Mutations in a minibinder against a YfcL family protein

The target was a YfcL family protein: MLSEYESYLLDKIDSRVEHATDDELFAGGYLQGHITLAIAELEQENNMQLEALRARVEESIKKAIKAGELSPPDQVLVLSTWNDLVNSIN

The starting binder was: PSEETKREVQEAVEEHKKEFEELFKEIKETRAELRKVRAKDPELGKELLKEAGKDFMKSSKELNQKLLRKLKEILQ

The two are predicted to dock like this:
């Protein structure tokens, strides 16, 4: 269920706070926004699959990168952090 | 769900996007300023940047919780 994935991902991000660098904290907070938005949109579309969440969050981040929201180092960190988080579900 | 319910969800989501965009703009500006501090005083700048990052994480979490509460009320 998407709500279980959301809770897991957000709890995982939160557990990293104590030992995170400032850049990792930024990446975590940025990802929280994209994850929550993606889940709300997918619930509105009645699409509850993990594969849909993975694709929607990735698409959302890539659009933001194309729009110039992130510096190149932040792009790398956000994407690697997302991949670590979403792959930990499986 | 009814058309009214769908509209209420869309409005809550759009409000969330706007609030997060404002929060994101603020943290970008804060990071830029504190990086200038770090250039002059590395230990102080590192501490301030970490605190700003923790504040951003907390604020982002509060926005997420606010949206969840709104959706719960709409979808009862």
């Amino acid at each position: 269920m998407l709500s279980e994935y959301e809770s897991y991902l957000l709890d995982k991000i939160d557990s990293r706070v104590e030992h995170a660098t400032d850049d990792e904290l930024f990446a975590g907070g940025y990802l929280q926004g994209h994850i929550t938005l993606a889940i709300a949109e997918l619930e509105q579309e009645n699409n509850m699959q993990l594969e849909a969440l993975r694709a929607r969050v990735e698409e959302s981040i890539k659009k933001a990168i194309k729009a110039g929201e992130l510096s190149p180092p932040d792009q790398v960190l956000v994407l690697s952090t997302w991949n670590d988080l979403v792959n930990s579900i499986n | 769900p009814s058309e009214e319910t769908k509209r209420e969800v869309q409005e809550a989501v759009e409000e969330h996007k706007k609030e997060f965009e404002e929060l994101f703009k603020e943290i970008k500006e804060t990071r830029a300023e504190l990086r200038k501090v770090r250039a002059k005083d590395p230990e102080l700048g590192k501490e301030l940047l970490k605190e700003a990052g923790k504040d951003f994480m907390k604020s982002s979490k509060e926005l997420n919780q606010k949206l969840l509460r709104k959706l719960k009320e709409i979808l009862q």

All structures and outcomes here come from computed predictions, not measurements.

The first candidate was V9->L, in the binder's first helix, where valine rested against target Q44. The predicted effect was that binding got neither stronger nor weaker. Leucine met the same glutamine, so its extra carbon apparently added little. The starting design remained the template, the running best on which each candidate was built.

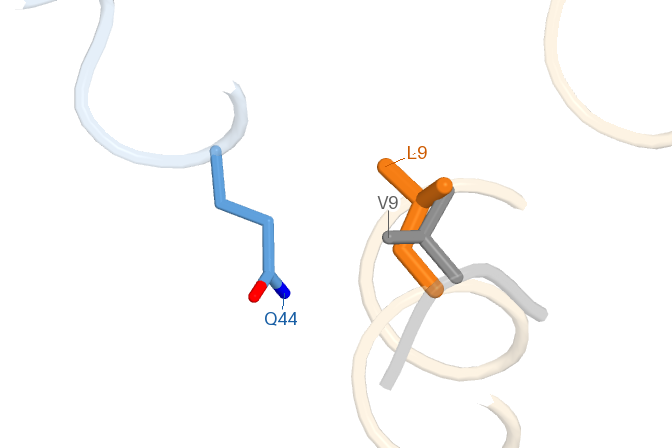
V9->L beside target Q44, with the old side chain gray, the new one orange and target residues blue. Throughout, dashed lines are the polar contacts of just the one model drawn; the text goes by what most predictions agree on, which may be fewer bonds.

F56->L changed a second-helix phenylalanine that lay against target F26, G29 and Y30. Introducing it decreased predicted affinity. Leucine kept F26 and G29 but lost Y30, and several first-helix contacts shifted. The broad ring probably covered this aromatic patch better.

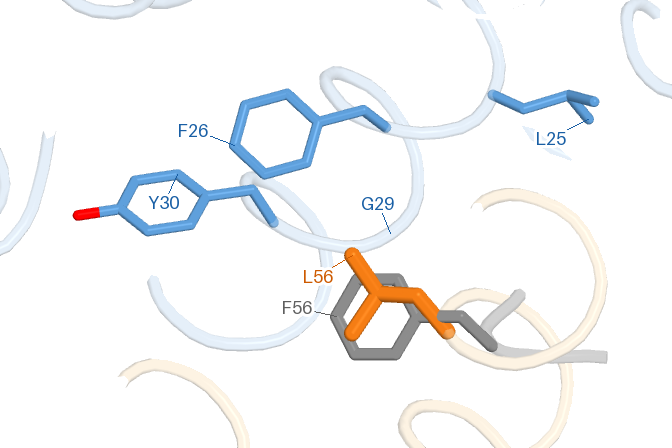
F56->L with target L25, F26, G29 and Y30.

L49->N replaced a second-helix leucine that touched target D22. If I had to sum up the prediction, it'd be much worse. The binder could no longer be placed on the target with any certainty, leaving no new contacts to interpret. Leucine's particular fit may have helped seat this part of the helix.

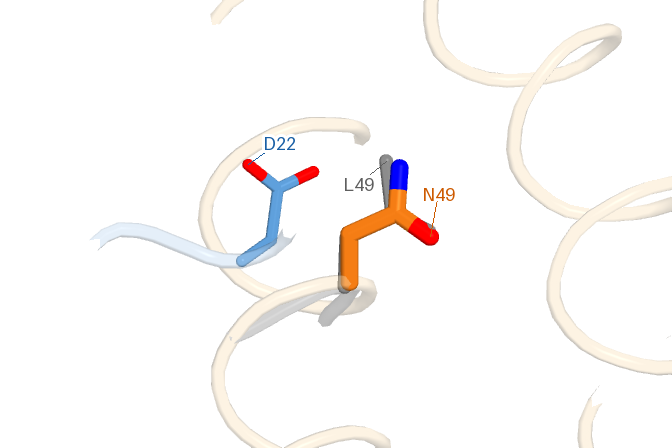
L49->N with target D22.

S60->V swapped out a second-helix serine that sat against target G29, hydrogen bonding to its backbone and to Q32. The expected effect on affinity was beneficial. Valine gave up those bonds and leaned on Q32. Polar groups must shed water to bond at an interface, so a compact nonpolar side chain may have been cheaper to bury. This candidate became the template.

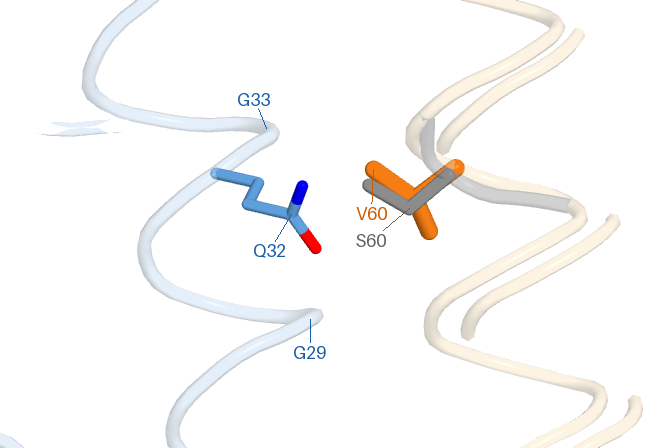
S60->V with target G29, Q32 and G33.

V60->Y then put tyrosine in place of that valine next to target Q32. What it did to modelled binding was weaken it greatly. The ring contacted target G29 and Y30, while binder K54, F56 and M57 lost their respective contacts with L25, G29 and Q32. Tyrosine was probably too bulky to let the helix lie close, and valine stayed.

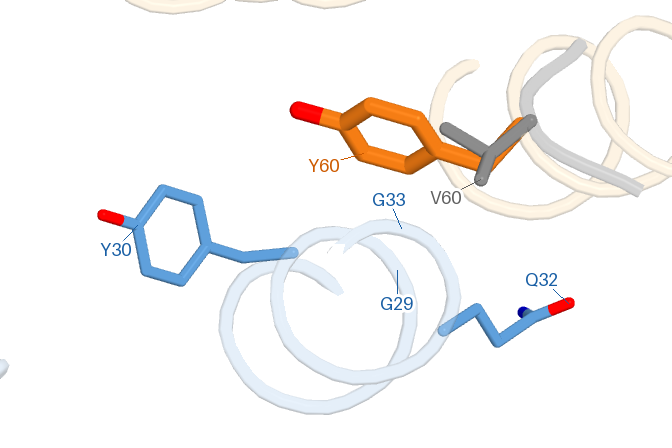
V60->Y with target G29, Y30, Q32 and G33.

I27->E placed a charge in the first helix, where isoleucine had touched target F26. The predicted effect was weaker binding. Glutamate still reached F26, but a carboxylate is presumably a poor partner for a nonpolar ring. Added contacts from binder K28 and K50 did not make up the difference.

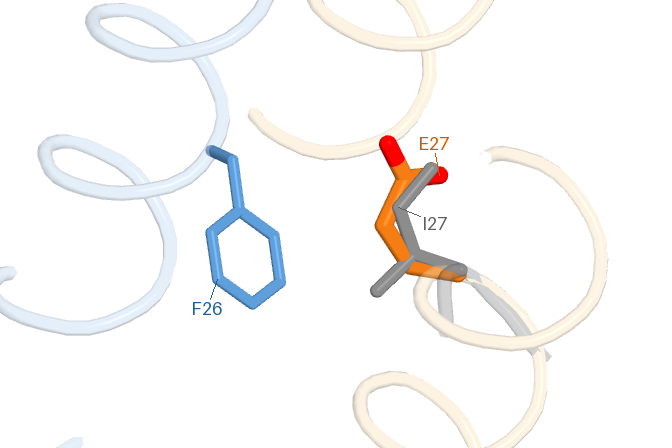
I27->E with target F26.

K61->R altered a second-helix lysine that formed a salt bridge with target D14 in the template. Introducing it left predicted affinity essentially unchanged. Arginine made the same bridge, suggesting that either positive side chain would serve. The template kept lysine.

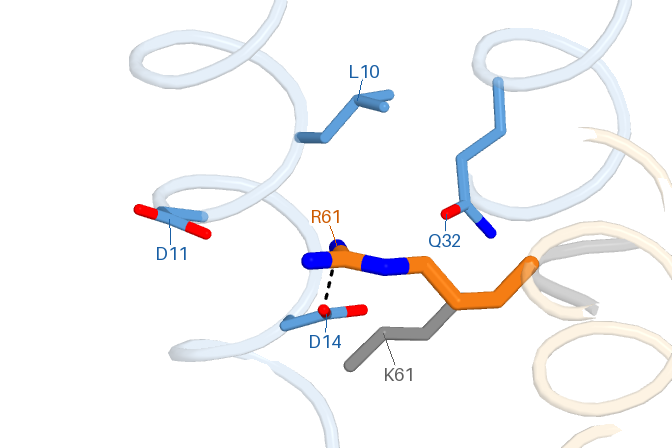
K61->R with target L10, D11, D14 and Q32.

The next candidate combined M57->G with K61->R. The second-helix methionine had spread across target I13, L25, G28, G29 and Q32, and the lysine had paired with D14. In a word, the prediction was worse. Glycine offered only a backbone hydrogen bond to Q32, although arginine touched target L10 and bridged to D11 and D14. Since K61->R alone was neutral, I suspect the glycine, which removes side-chain packing and tends to destabilize helices.

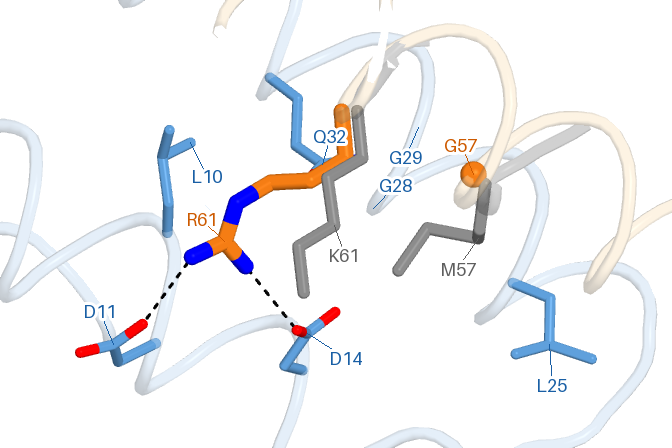
M57->G and K61->R with target L10, D11, D14, L25, G28, G29 and Q32.

V13->F enlarged a first-helix valine that only grazed target L37, A40 and Q44. The computed effect on affinity was beneficial. Phenylalanine settled against those residues and E41, probably filling space that valine could not reach. Elsewhere, binder R38 and K50 gained contacts and M57 lost some. F13 joined V60 in the template.

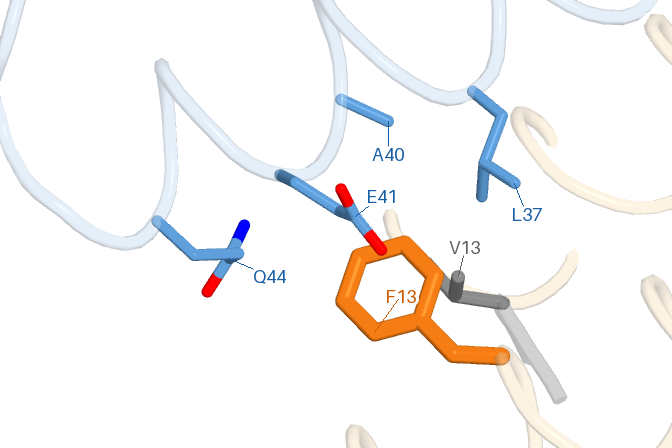
V13->F with target L37, A40, E41 and Q44.

F20->I replaced a first-helix ring that lay against target Y30, G33 and H34. What this did to predicted binding was weaken it. Isoleucine found no lasting hold on the target, and binder F24 came away from target F26, E69 and L70. The ring's reach seemed to matter for its neighbor's packing as well as its own.

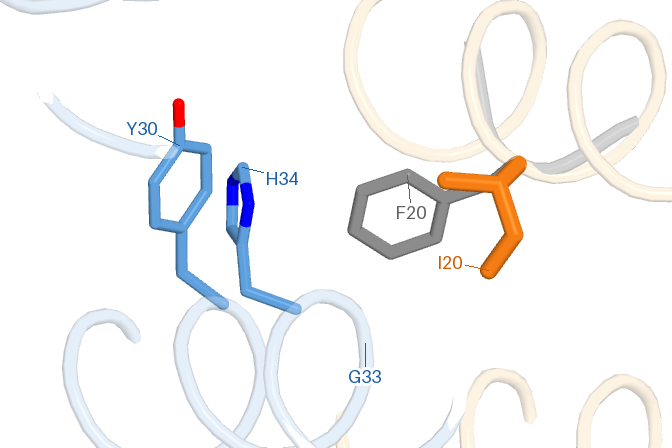
F20->I with target Y30, G33 and H34.

L49->I exchanged the leucine beside target D22 for its isomer. The expected effect was that binding got much weaker. Isoleucine still touched D22, but binder K50, K54 and F56 lost contact with target D22, L25 and Y30, respectively. Branching closer to the backbone may have shifted the helix, which would mean that shape mattered here beyond hydrophobicity.

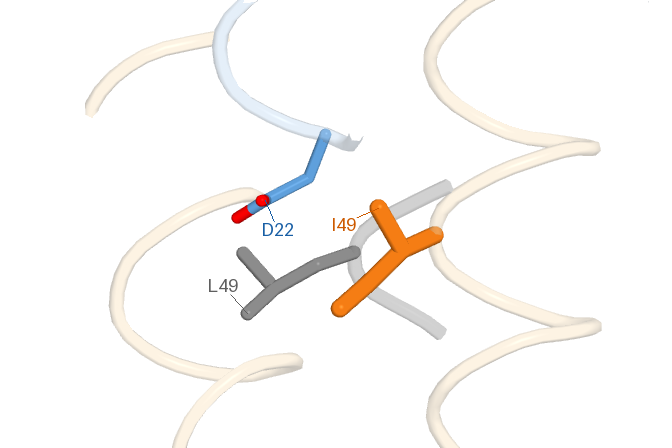
L49->I with target D22.

R31->N and L67->Y came together. The first-helix arginine had formed salt bridges with target D23 and D74 and lain against F26, while the second-helix leucine only brushed L37 and A40. Introducing the pair sharply decreased predicted affinity. Asparagine lost the bridges and hardly reached F26, and tyrosine rested on A40. Losing a long, positive side chain between acidic residues is a plausible cause, but neither mutation was tested alone.

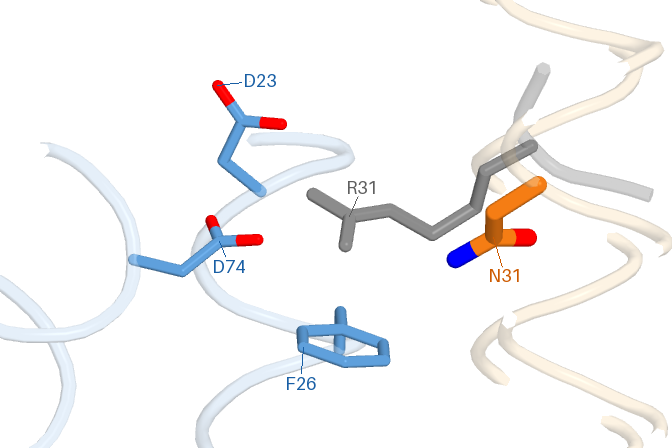
R31->N with target D23, F26 and D74.

H16->L and F20->M both changed the first helix, where histidine skimmed target L37 and phenylalanine contacted Y30, G33 and H34. I'd sum up the predicted result as far worse. Leucine remained at the fringe of L37, methionine kept only G33, and binder F24 again lost target F26, E69 and L70. The resemblance to F20->I suggests the missing ring, although H16->L may have contributed.

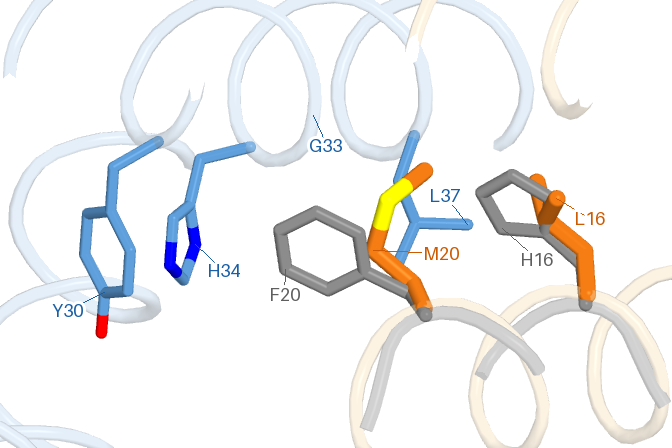
F20->M and H16->L with target Y30, G33, H34 and L37.

F24->V was paired with L68->K. The first-helix phenylalanine had touched target F26, Y30, E69 and L70, and the second-helix leucine had touched T36. The expected effect on affinity was favorable. Valine retained Y30 and E69, lysine formed a salt bridge with target E6, and binder H16 settled against L37. The new charge pair may have outweighed the reduced packing, but the credit cannot be divided. Both mutations entered the template.

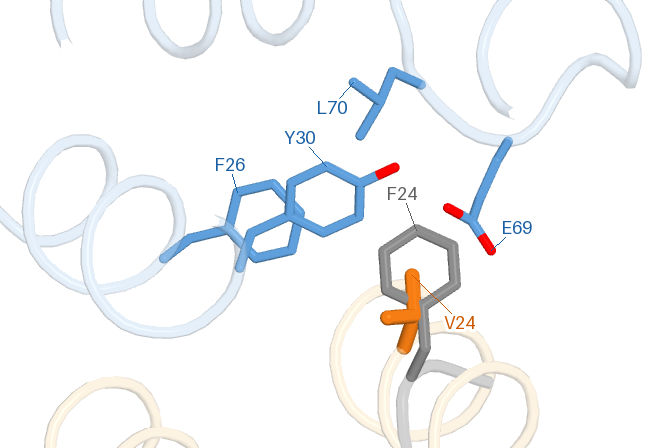
F24->V with target F26, Y30, E69 and L70.

Another candidate carried I27->F and N64->H. Isoleucine had sat against target F26, while the second-helix asparagine nestled against T36 and hydrogen bonded to it and to the Q32 backbone. What the pair did to modelled binding was weaken it. Phenylalanine still met F26, but binder R31 no longer did. Histidine stayed against T36 and traded the original hydrogen bonds for one to target E6. Crowding near F26, poorer polar geometry or both could have been responsible.

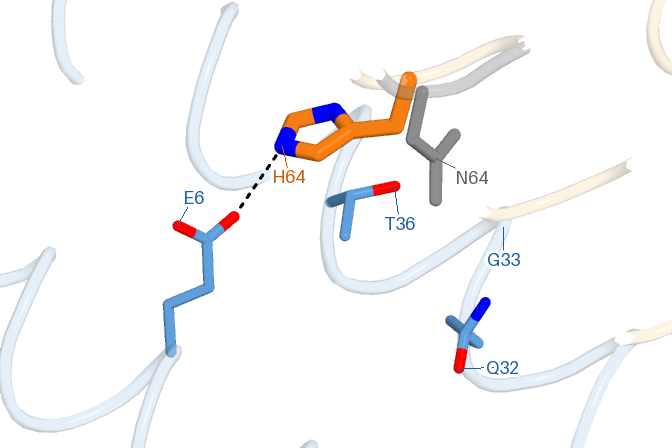
N64->H with target E6, Q32, G33 and T36.

L49->Y put an aromatic side chain where leucine contacted target D22. The predicted effect was far weaker binding. Tyrosine also touched D22, but binder K50 lost that contact and R35 lost its salt bridge to target D23. With asparagine and isoleucine also faring badly, the site seemed to need leucine's size and shape, though the contacts hardly explain such large penalties.

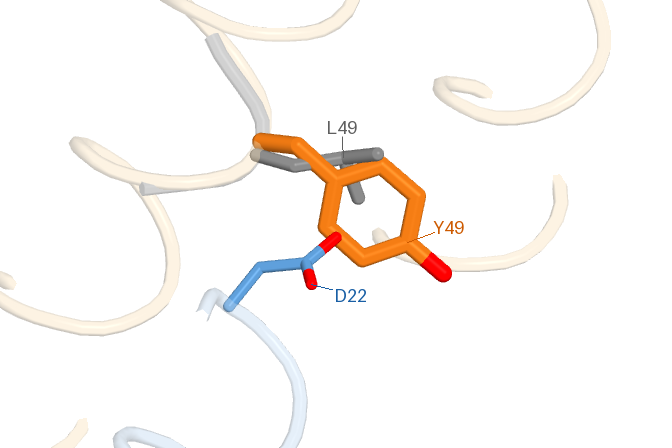
L49->Y with target D22.

V9->L returned alongside R31->P. Valine had touched target Q44, and arginine had bridged to D23 and D74 while lying against F26. Introducing these mutations decreased computed affinity. Leucine only grazed Q44 and proline made no consistent contact, although binder K28 picked up a bridge to D74. Because V9->L was neutral on an earlier template, proline was the likelier cause, as it removes the charge and tends to disrupt helices.

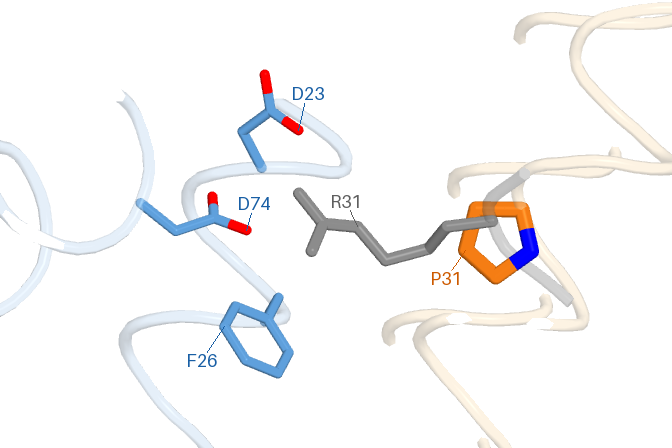
R31->P with target D23, F26 and D74.

The best design overall carried V13->F, F24->V, S60->V and L68->K. It had a confidently modelled interface and was predicted to bind far better than the start.

Its sequence was: PSEETKREVQEAFEEHKKEFEELVKEIKETRAELRKVRAKDPELGKELLKEAGKDFMKSVKELNQKLKRKLKEILQ

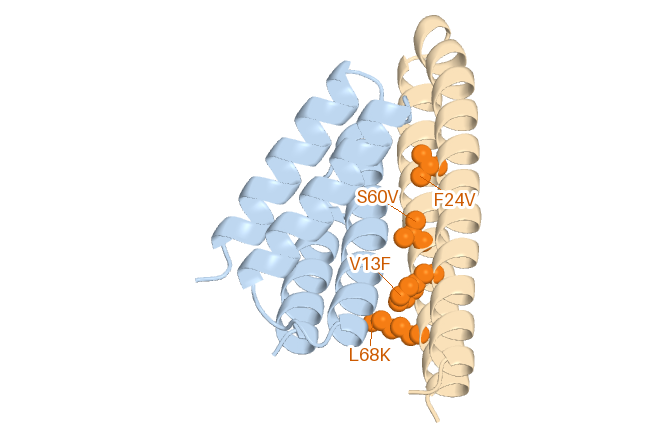
The final complex, with the target pale blue, the binder pale orange and side chains that differ from the start as orange spheres.

Against this target, the predictions favored aromatic rings at binder positions 13, 20 and 56, with F13 covering the target surface from L37 to Q44 and F20 and F56 meeting target Y30. They also favored leucine specifically at 49, a compact valine at 60, nonpolar isoleucine at 27 against target F26, and probably a long nonpolar side chain such as methionine at 57. Around that core, the best model paired positive binder residues with target acids: R31 with D23 and D74, R35 with D23, K61 with D14 (where arginine did about as well), and K68 with E6. Binder N64 supplied hydrogen bonds to target Q32 and T36. The mutational evidence for V24, R31, M57, N64 and K68 came only from paired changes. The predictions argued against a large ring at 60, a negative charge at 27, nonaromatic replacements at 20 or 56, even a conservative swap at 49, and probably glycine at 57 or proline at 31.